Side Chains at the Interface of a Minibinder and a SnoaL-like Protein

The starting design was a 65-residue minibinder that laid its first helix across a SnoaL-like domain-containing protein from Actinomycetes, with its third helix touching alongside. All structures and binding outcomes described here were computed rather than measured.

Target sequence: MDSAKITQLVHHRAAAVSAKDAAAIVASNGPTIVEYNLAPPLRQPSAGRDPVPLEKWLATFEGPMSMQVTDLEVTVDGEVAFTTSLNCLTATPAGSTESFSLWFRATLGLRKTSGEWQVVHSHESVPFDMDGTFQASINLHP

Starting binder sequence: GMSKRLAIVIFLLLQYYFFYIADDDDDDDEVEEFIERVEEFLSNDGGFSDEEVEKFREYMESVLN

Predicted complex (target, then binder):
């Protein structure tokens, strides 16, 4: 079933983050991908399946890393699909003894091409604090 | 230890650096210029203490050089 295949794809990508395996993370990307990440700029330059920038970034972390996917919902119509989830990244910066965790919303857009589901869009966000500061809400939990 | 706020800033700045700024031909001067610009922002606008800004610089130098 397409929904089950997409569910497996999402969890495989999260497991690849936990393994710091950049090639495995990008393997399910289409040849181009539209990415709206938590970091600037508004839209990441497309790297498609090129793992090198991600490899370099992952190498700056020491110790365990994990990407937890929760509240996953998959919507499929023909050869187009999207997912929504609440994800938690846990990581330990190099030279630090303490990890951090960050909950964020995640949406993937997918297209089936030549019988294979590929990620063509990734969107990540956190809300703003409503206390007049408008800082990113980094302490929310599901 | 590094505060959660600072750790997340570093996480995001490193992502920005490697995906958007970095060039295979970057030298130590270009990396230093990036670190200085961010350090200036953290000190002036980011609300980080002098101690936190120094921890940021030490961390960035260790992982980018």

Near the start of helix 1, binder K4 hydrogen-bonded to target N139 and the backbone of S101 and I138, and also rested against I138. Binder A7, I8 and F11 gathered around target F100, while the rest of the helix ran past target W57 and a proline-rich loop. Each design was made from the best sequence so far, called the parent sequence, and compared with it.

The first design combined I to D at position 8, Q to V at position 15 and Y to A at position 59. I8 had touched target F100, L102 and I138, Q15 had touched A39 and W57, and Y59 had lain against P93 and A94, hydrogen-bonding to the backbone of T60 and A94. The predicted result was much weaker binding, and the binder could not be placed reliably. Putting a charge among nonpolar side chains at position 8 was plausibly costly, but the three effects could not be separated.

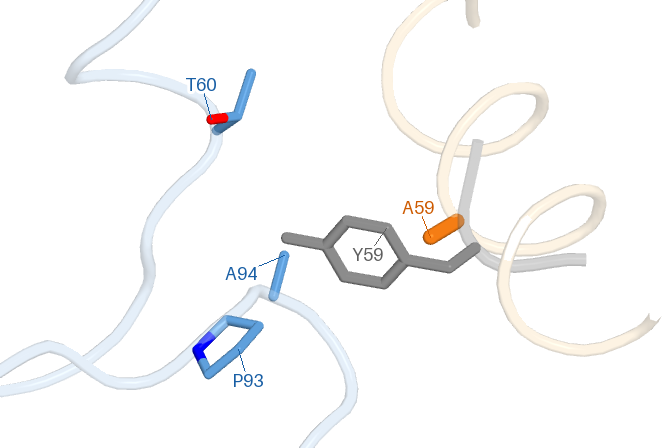
Y to A at position 59, overlaid on the parent's pose near target T60, P93 and A94, with the old side chain gray, the new one orange and target residues blue. Here and below, any dashes link polar atoms that lie close in one sampled model; a bond that most other predictions lack is treated as absent in the text.

The next design changed Y to F at position 59 alone, removing the hydroxyl from the ring beside target T60, P93 and A94. The predicted effect on binding was essentially nil. F59 lost the hydrogen bonds but still lay against P93 and A94, suggesting that the hydroxyl had contributed little overall.

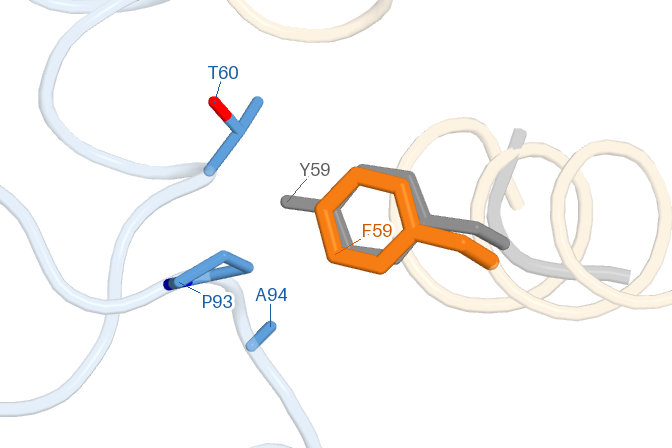
Y to F at position 59, with target T60, P93 and A94.

Another substitution was R to M at position 5, where the arginine had only grazed target Q135 and I138. With methionine in place, modelled binding was weaker than for the parent sequence. M5 settled against I138, but binder K4 stopped packing there, so the new contact may have come at the expense of a more useful one.

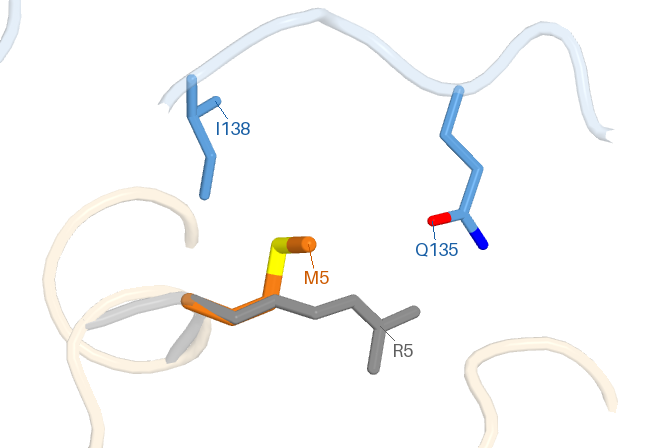
R to M at position 5, with target Q135 and I138.

Binder L14 rested on target T60, and the following design changed L to V at position 14. This was predicted to leave the binder holding the target less tightly. V14 touched both W57 and T60, but binder Q15 lost target A39. Valine branches close to the backbone and suits helices less well than leucine, which may have outweighed its added contact.

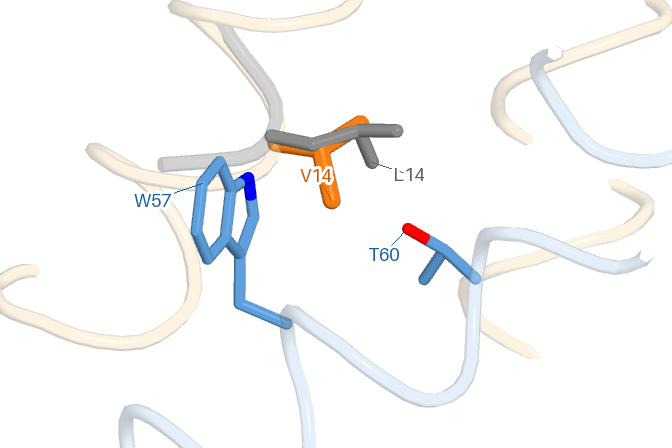
L to V at position 14, with target W57 and T60.

Next came F to N at position 19, Y to N at position 20 and S to R at position 62. F19 had touched target P53 and L54, Y20 had touched P41 and P45, and S62 had no lasting contact. Together they improved predicted binding, and this design became the parent sequence. Both asparagines hydrogen-bonded to target Q44, and N20 still touched P45. Binder R62 formed a salt bridge with target E62 and lay against A94. Polar partners may have suited these sites, though no single substitution could be credited.

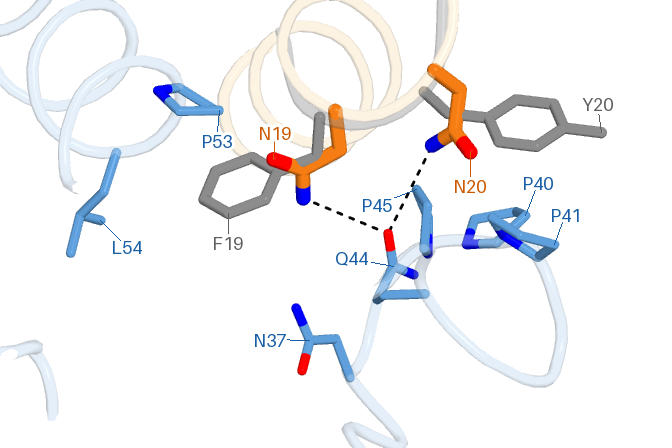
F to N at position 19 and Y to N at position 20, with target P41, Q44, P45, P53 and L54.

Binder F11 sat among target W57, F61, L89 and F100, with a backbone hydrogen bond to W57. With F to M at position 11, computed binding was stronger, and the methionine was carried forward. M11 had the same partners, so the contacts alone did not explain the gain. A flexible nonpolar chain may have fitted this largely aromatic pocket more comfortably than a rigid ring.

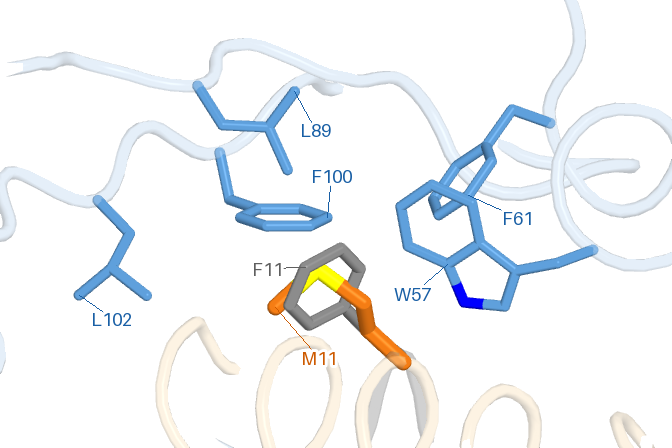
F to M at position 11, with target W57, F61, L89 and F100.

The next substitution was Y to H at position 59, where tyrosine still met target T60, P93 and A94. It was predicted to tighten binding, and it joined the parent sequence. H59 lay against P93 and A94 and hydrogen-bonded to the backbone of A94, but not T60. Elsewhere, binder N19 went from hydrogen-bonding with target Q44 to simply touching it, and N20 left P45. The smaller ring may have fitted better, although the contacts offered no clear cause.

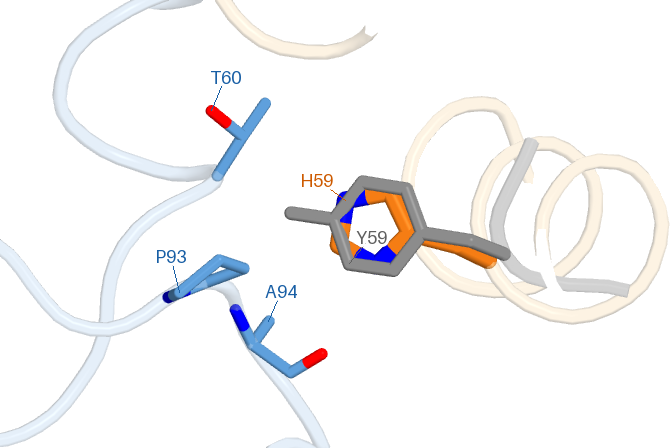
Y to H at position 59, with target T60, P93 and A94.

Binder A7 touched only target F100. Changing A to M at position 7 did essentially nothing to predicted binding, and alanine stayed. M7 reached P93, E98 and S99 as well as F100. There was evidently room for a longer side chain, but touching more of the target brought no apparent benefit.

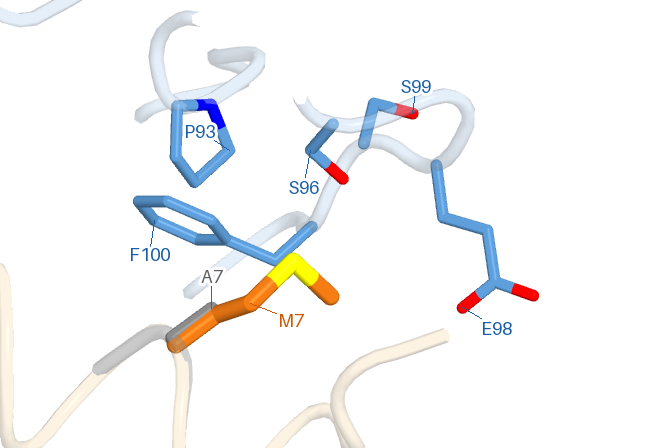
A to M at position 7, with target P93, E98, S99 and F100.

Binder F18 spanned P53, K56, W57 and T60 on a target helix. With F to H at position 18, modelled binding was weaker than for the parent sequence. H18 held only K56 and W57, and binder M2 lost a contact it had been making with target P93. The smaller, more polar ring probably covered this surface less well.

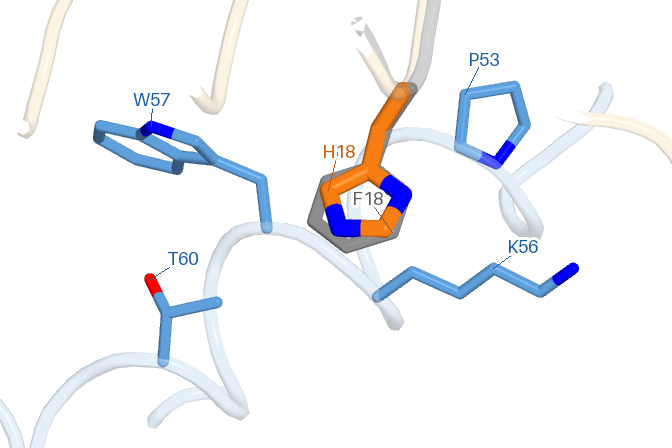
F to H at position 18, with target P53, K56, W57 and T60.

The following design changed M to F at position 11, in the pocket of target W57, F61, L89 and F100. The prediction was looser binding. F11 kept the same partners, but binder M2 lost target P93 and Q15 lost A39. This agreed with the earlier comparison and suggested that the ring subtly altered how the helix sat.

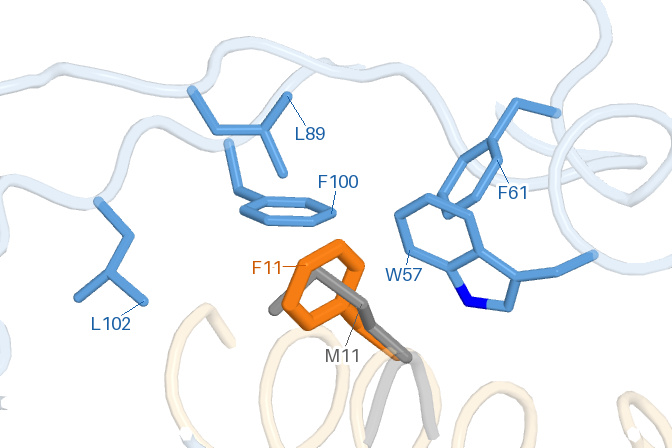
M to F at position 11, with target W57, F61, L89 and F100.

Binder N20 hydrogen-bonded to target Q44. Changing N to V at position 20 made no real difference to computed binding, so asparagine remained. V20 lay against P41 and P45, while binder N19 took up a hydrogen bond to Q44 and Q15 gained one to N37. The loop seemed to accept either a polar partner for its glutamine or a nonpolar one for its prolines.

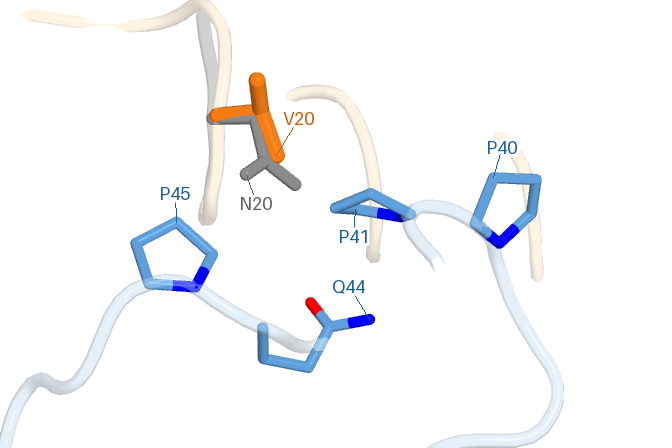
N to V at position 20, with target P41, Q44 and P45.

Next was F to Y at position 18, adding a hydroxyl to the ring that covered target P53, K56, W57 and T60. With tyrosine in place, predicted binding was weaker. Like histidine, Y18 kept K56 and W57 but lost P53 and T60. Since tyrosine is no smaller than phenylalanine, the site probably favored a wholly nonpolar ring of that particular shape.

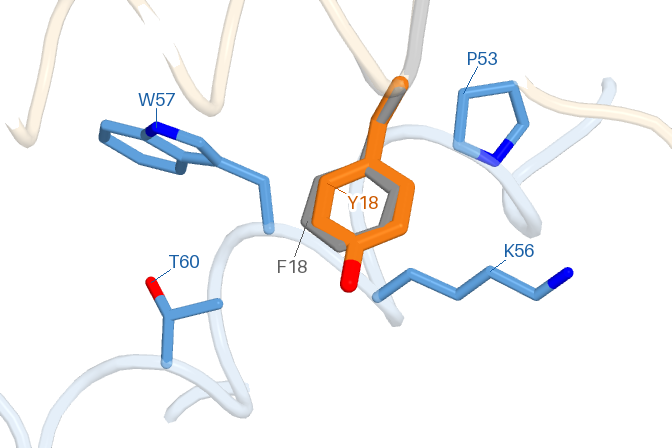
F to Y at position 18, with target P53, K56, W57 and T60.

Another design combined I to M at position 10, H to F at position 59 and N to L at position 65. Of the old residues, only H59 had steady partners, target P93 and A94. The combination was predicted to bind about as tightly as the parent sequence and was not kept. M10 and L65 made no lasting contact, and F59 kept its packing without the hydrogen bond to A94. That bond therefore looked dispensable, unless the other substitutions had made up for it.

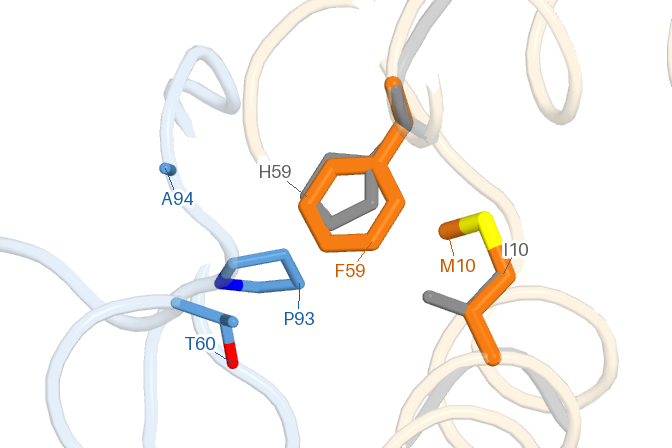
H to F at position 59 and I to M at position 10, with target T60, P93 and A94.

Binder Q15 lay against target A39 and W57. Changing Q to T at position 15 had essentially no effect on modelled binding, and glutamine stayed. T15 still touched A39 and hydrogen-bonded to W57, so a shorter polar residue apparently served the same two partners adequately.

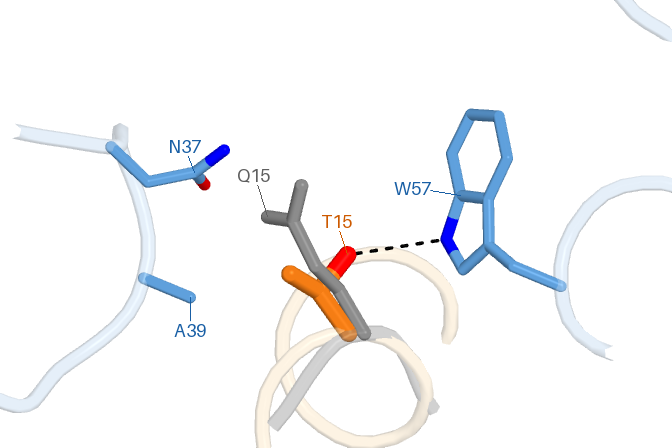
Q to T at position 15, with target N37, A39 and W57.

Binder L12, within helix 1, touched target L38 and A39. With L to P at position 12, predicted binding was far weaker. P12 met the same residues, but binder K4 stopped packing against target I138 and Q15 lost A39. Proline cannot donate a helical backbone hydrogen bond, so it probably distorted the main binding helix.

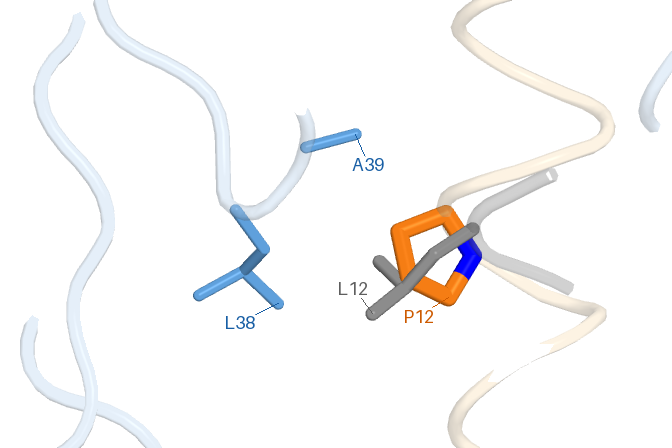
L to P at position 12, with target L38 and A39.

The next design joined L to I at position 12, Y to H at position 16 and V to T at position 63. L12 had touched target L38 and A39, Y16 had covered P40 and P41, and V63 had rested on T60. The set was predicted to loosen binding. I12 kept only A39, H16 traded its proline packing for a hydrogen bond to the backbone of P40, and T63 stayed on T60. Binder M2 also lost target P93, and H59 stopped packing on A94. Reduced nonpolar contact was a likely cause, though it could not be assigned to one substitution.

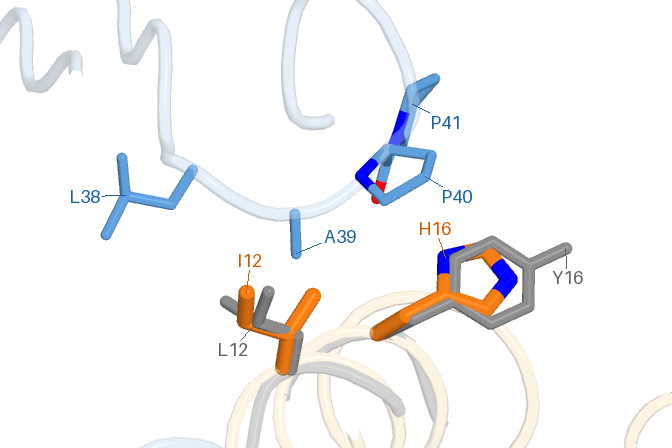
Y to H at position 16 and L to I at position 12, with target L38, A39, P40 and P41.

Binder M2, just ahead of helix 1, touched target P93. Changing M to R at position 2 sharply reduced computed binding. R2 found no steady partner. Binder S3 gained a hydrogen bond to target E98 and R5 settled on I138, but packing was lost between K4 and I138, Q15 and A39, and R62 and A94. Replacing a small nonpolar anchor with a charge may have shifted the whole binder.

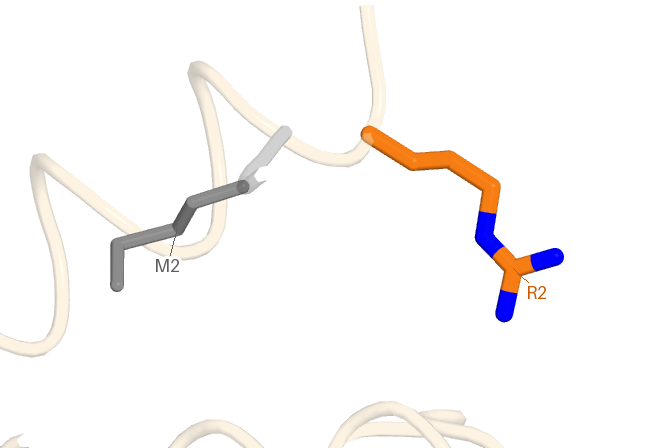
M to R at position 2, with the old binder overlaid on the new pose and no target residue close enough to draw.

A further design combined A to E at position 7, Y to R at position 16 and N to V at position 19. The old residues had touched target F100, the P40 and P41 pair, and Q44, respectively. With these in place, predicted binding was far weaker. E7 lay against P93 and F100, R16 and V19 only brushed the target, and binder Q15 lost A39. A charge beside nonpolar residues and a loosened hold on the proline-rich loop could each have contributed.

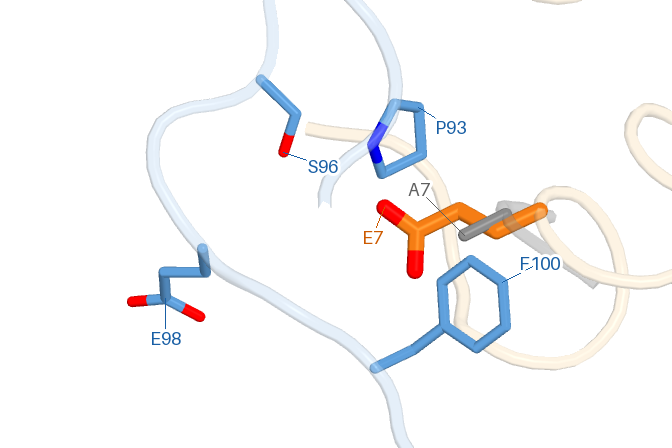
A to E at position 7, with target P93, S96, E98 and F100.

Then came R to K at position 5, F to L at position 18 and R to F at position 62. R5 had grazed target I138, F18 had spanned P53, K56, W57 and T60, and R62 now lay against A94 and G95. This design was predicted to bind much less tightly. K5 remained peripheral and F62 kept the arginine's partners, while L18 lost P53 and T60. That echoed the other substitutions at position 18, although the accompanying changes may have shared the blame.

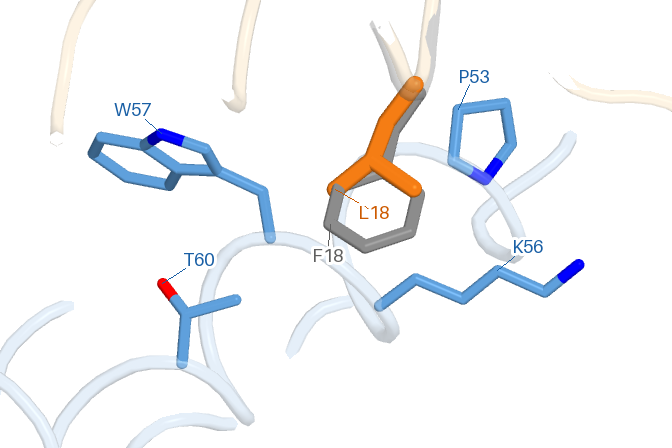
F to L at position 18, with target P53, K56, W57 and T60.

The best design overall was thus the parent sequence carrying M11, N19, N20, H59 and R62. Its predicted binding was far stronger than that of the starting design, and its interface was modelled with confidence. That model included a salt bridge from binder D24 to target K56, but not the earlier one between binder R62 and target E62.

Final binder sequence: GMSKRLAIVIMLLLQYYFNNIADDDDDDDEVEEFIERVEEFLSNDGGFSDEEVEKFREHMERVLN

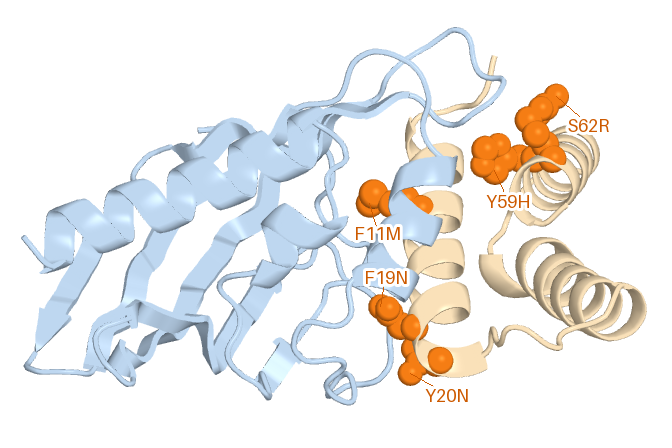
The final complex, with the target pale blue, the binder pale orange and side chains that differ from the start shown as orange spheres.

For this target, the predictions favored an unbroken first helix with a largely nonpolar face. They preferred methionine to phenylalanine at binder position 11, in the pocket of target W57, F61, L89 and F100. They favored phenylalanine at 18 across target P53, K56, W57 and T60, leucine at 14 against T60, and methionine at 2 against P93. Binder I8, L12 and Y16 supplied further nonpolar contact, though the evidence for I8 and Y16 came only from combined substitutions. K4 provided hydrogen bonds throughout the starting and final interfaces but was never varied.

Elsewhere the predictions were more permissive. Binder position 59 took a ring against target P93 and A94, with histidine preferred to tyrosine, while 7 accepted alanine or methionine, 15 glutamine or threonine, and 20 asparagine or valine. N19, N20 and R62 were favored as a group. The predictions argued against proline within helix 1, arginine at 2, methionine at 5, valine at 14 and polar rings at 18, and, less certainly, against acidic residues at 7 and 8 beside target F100.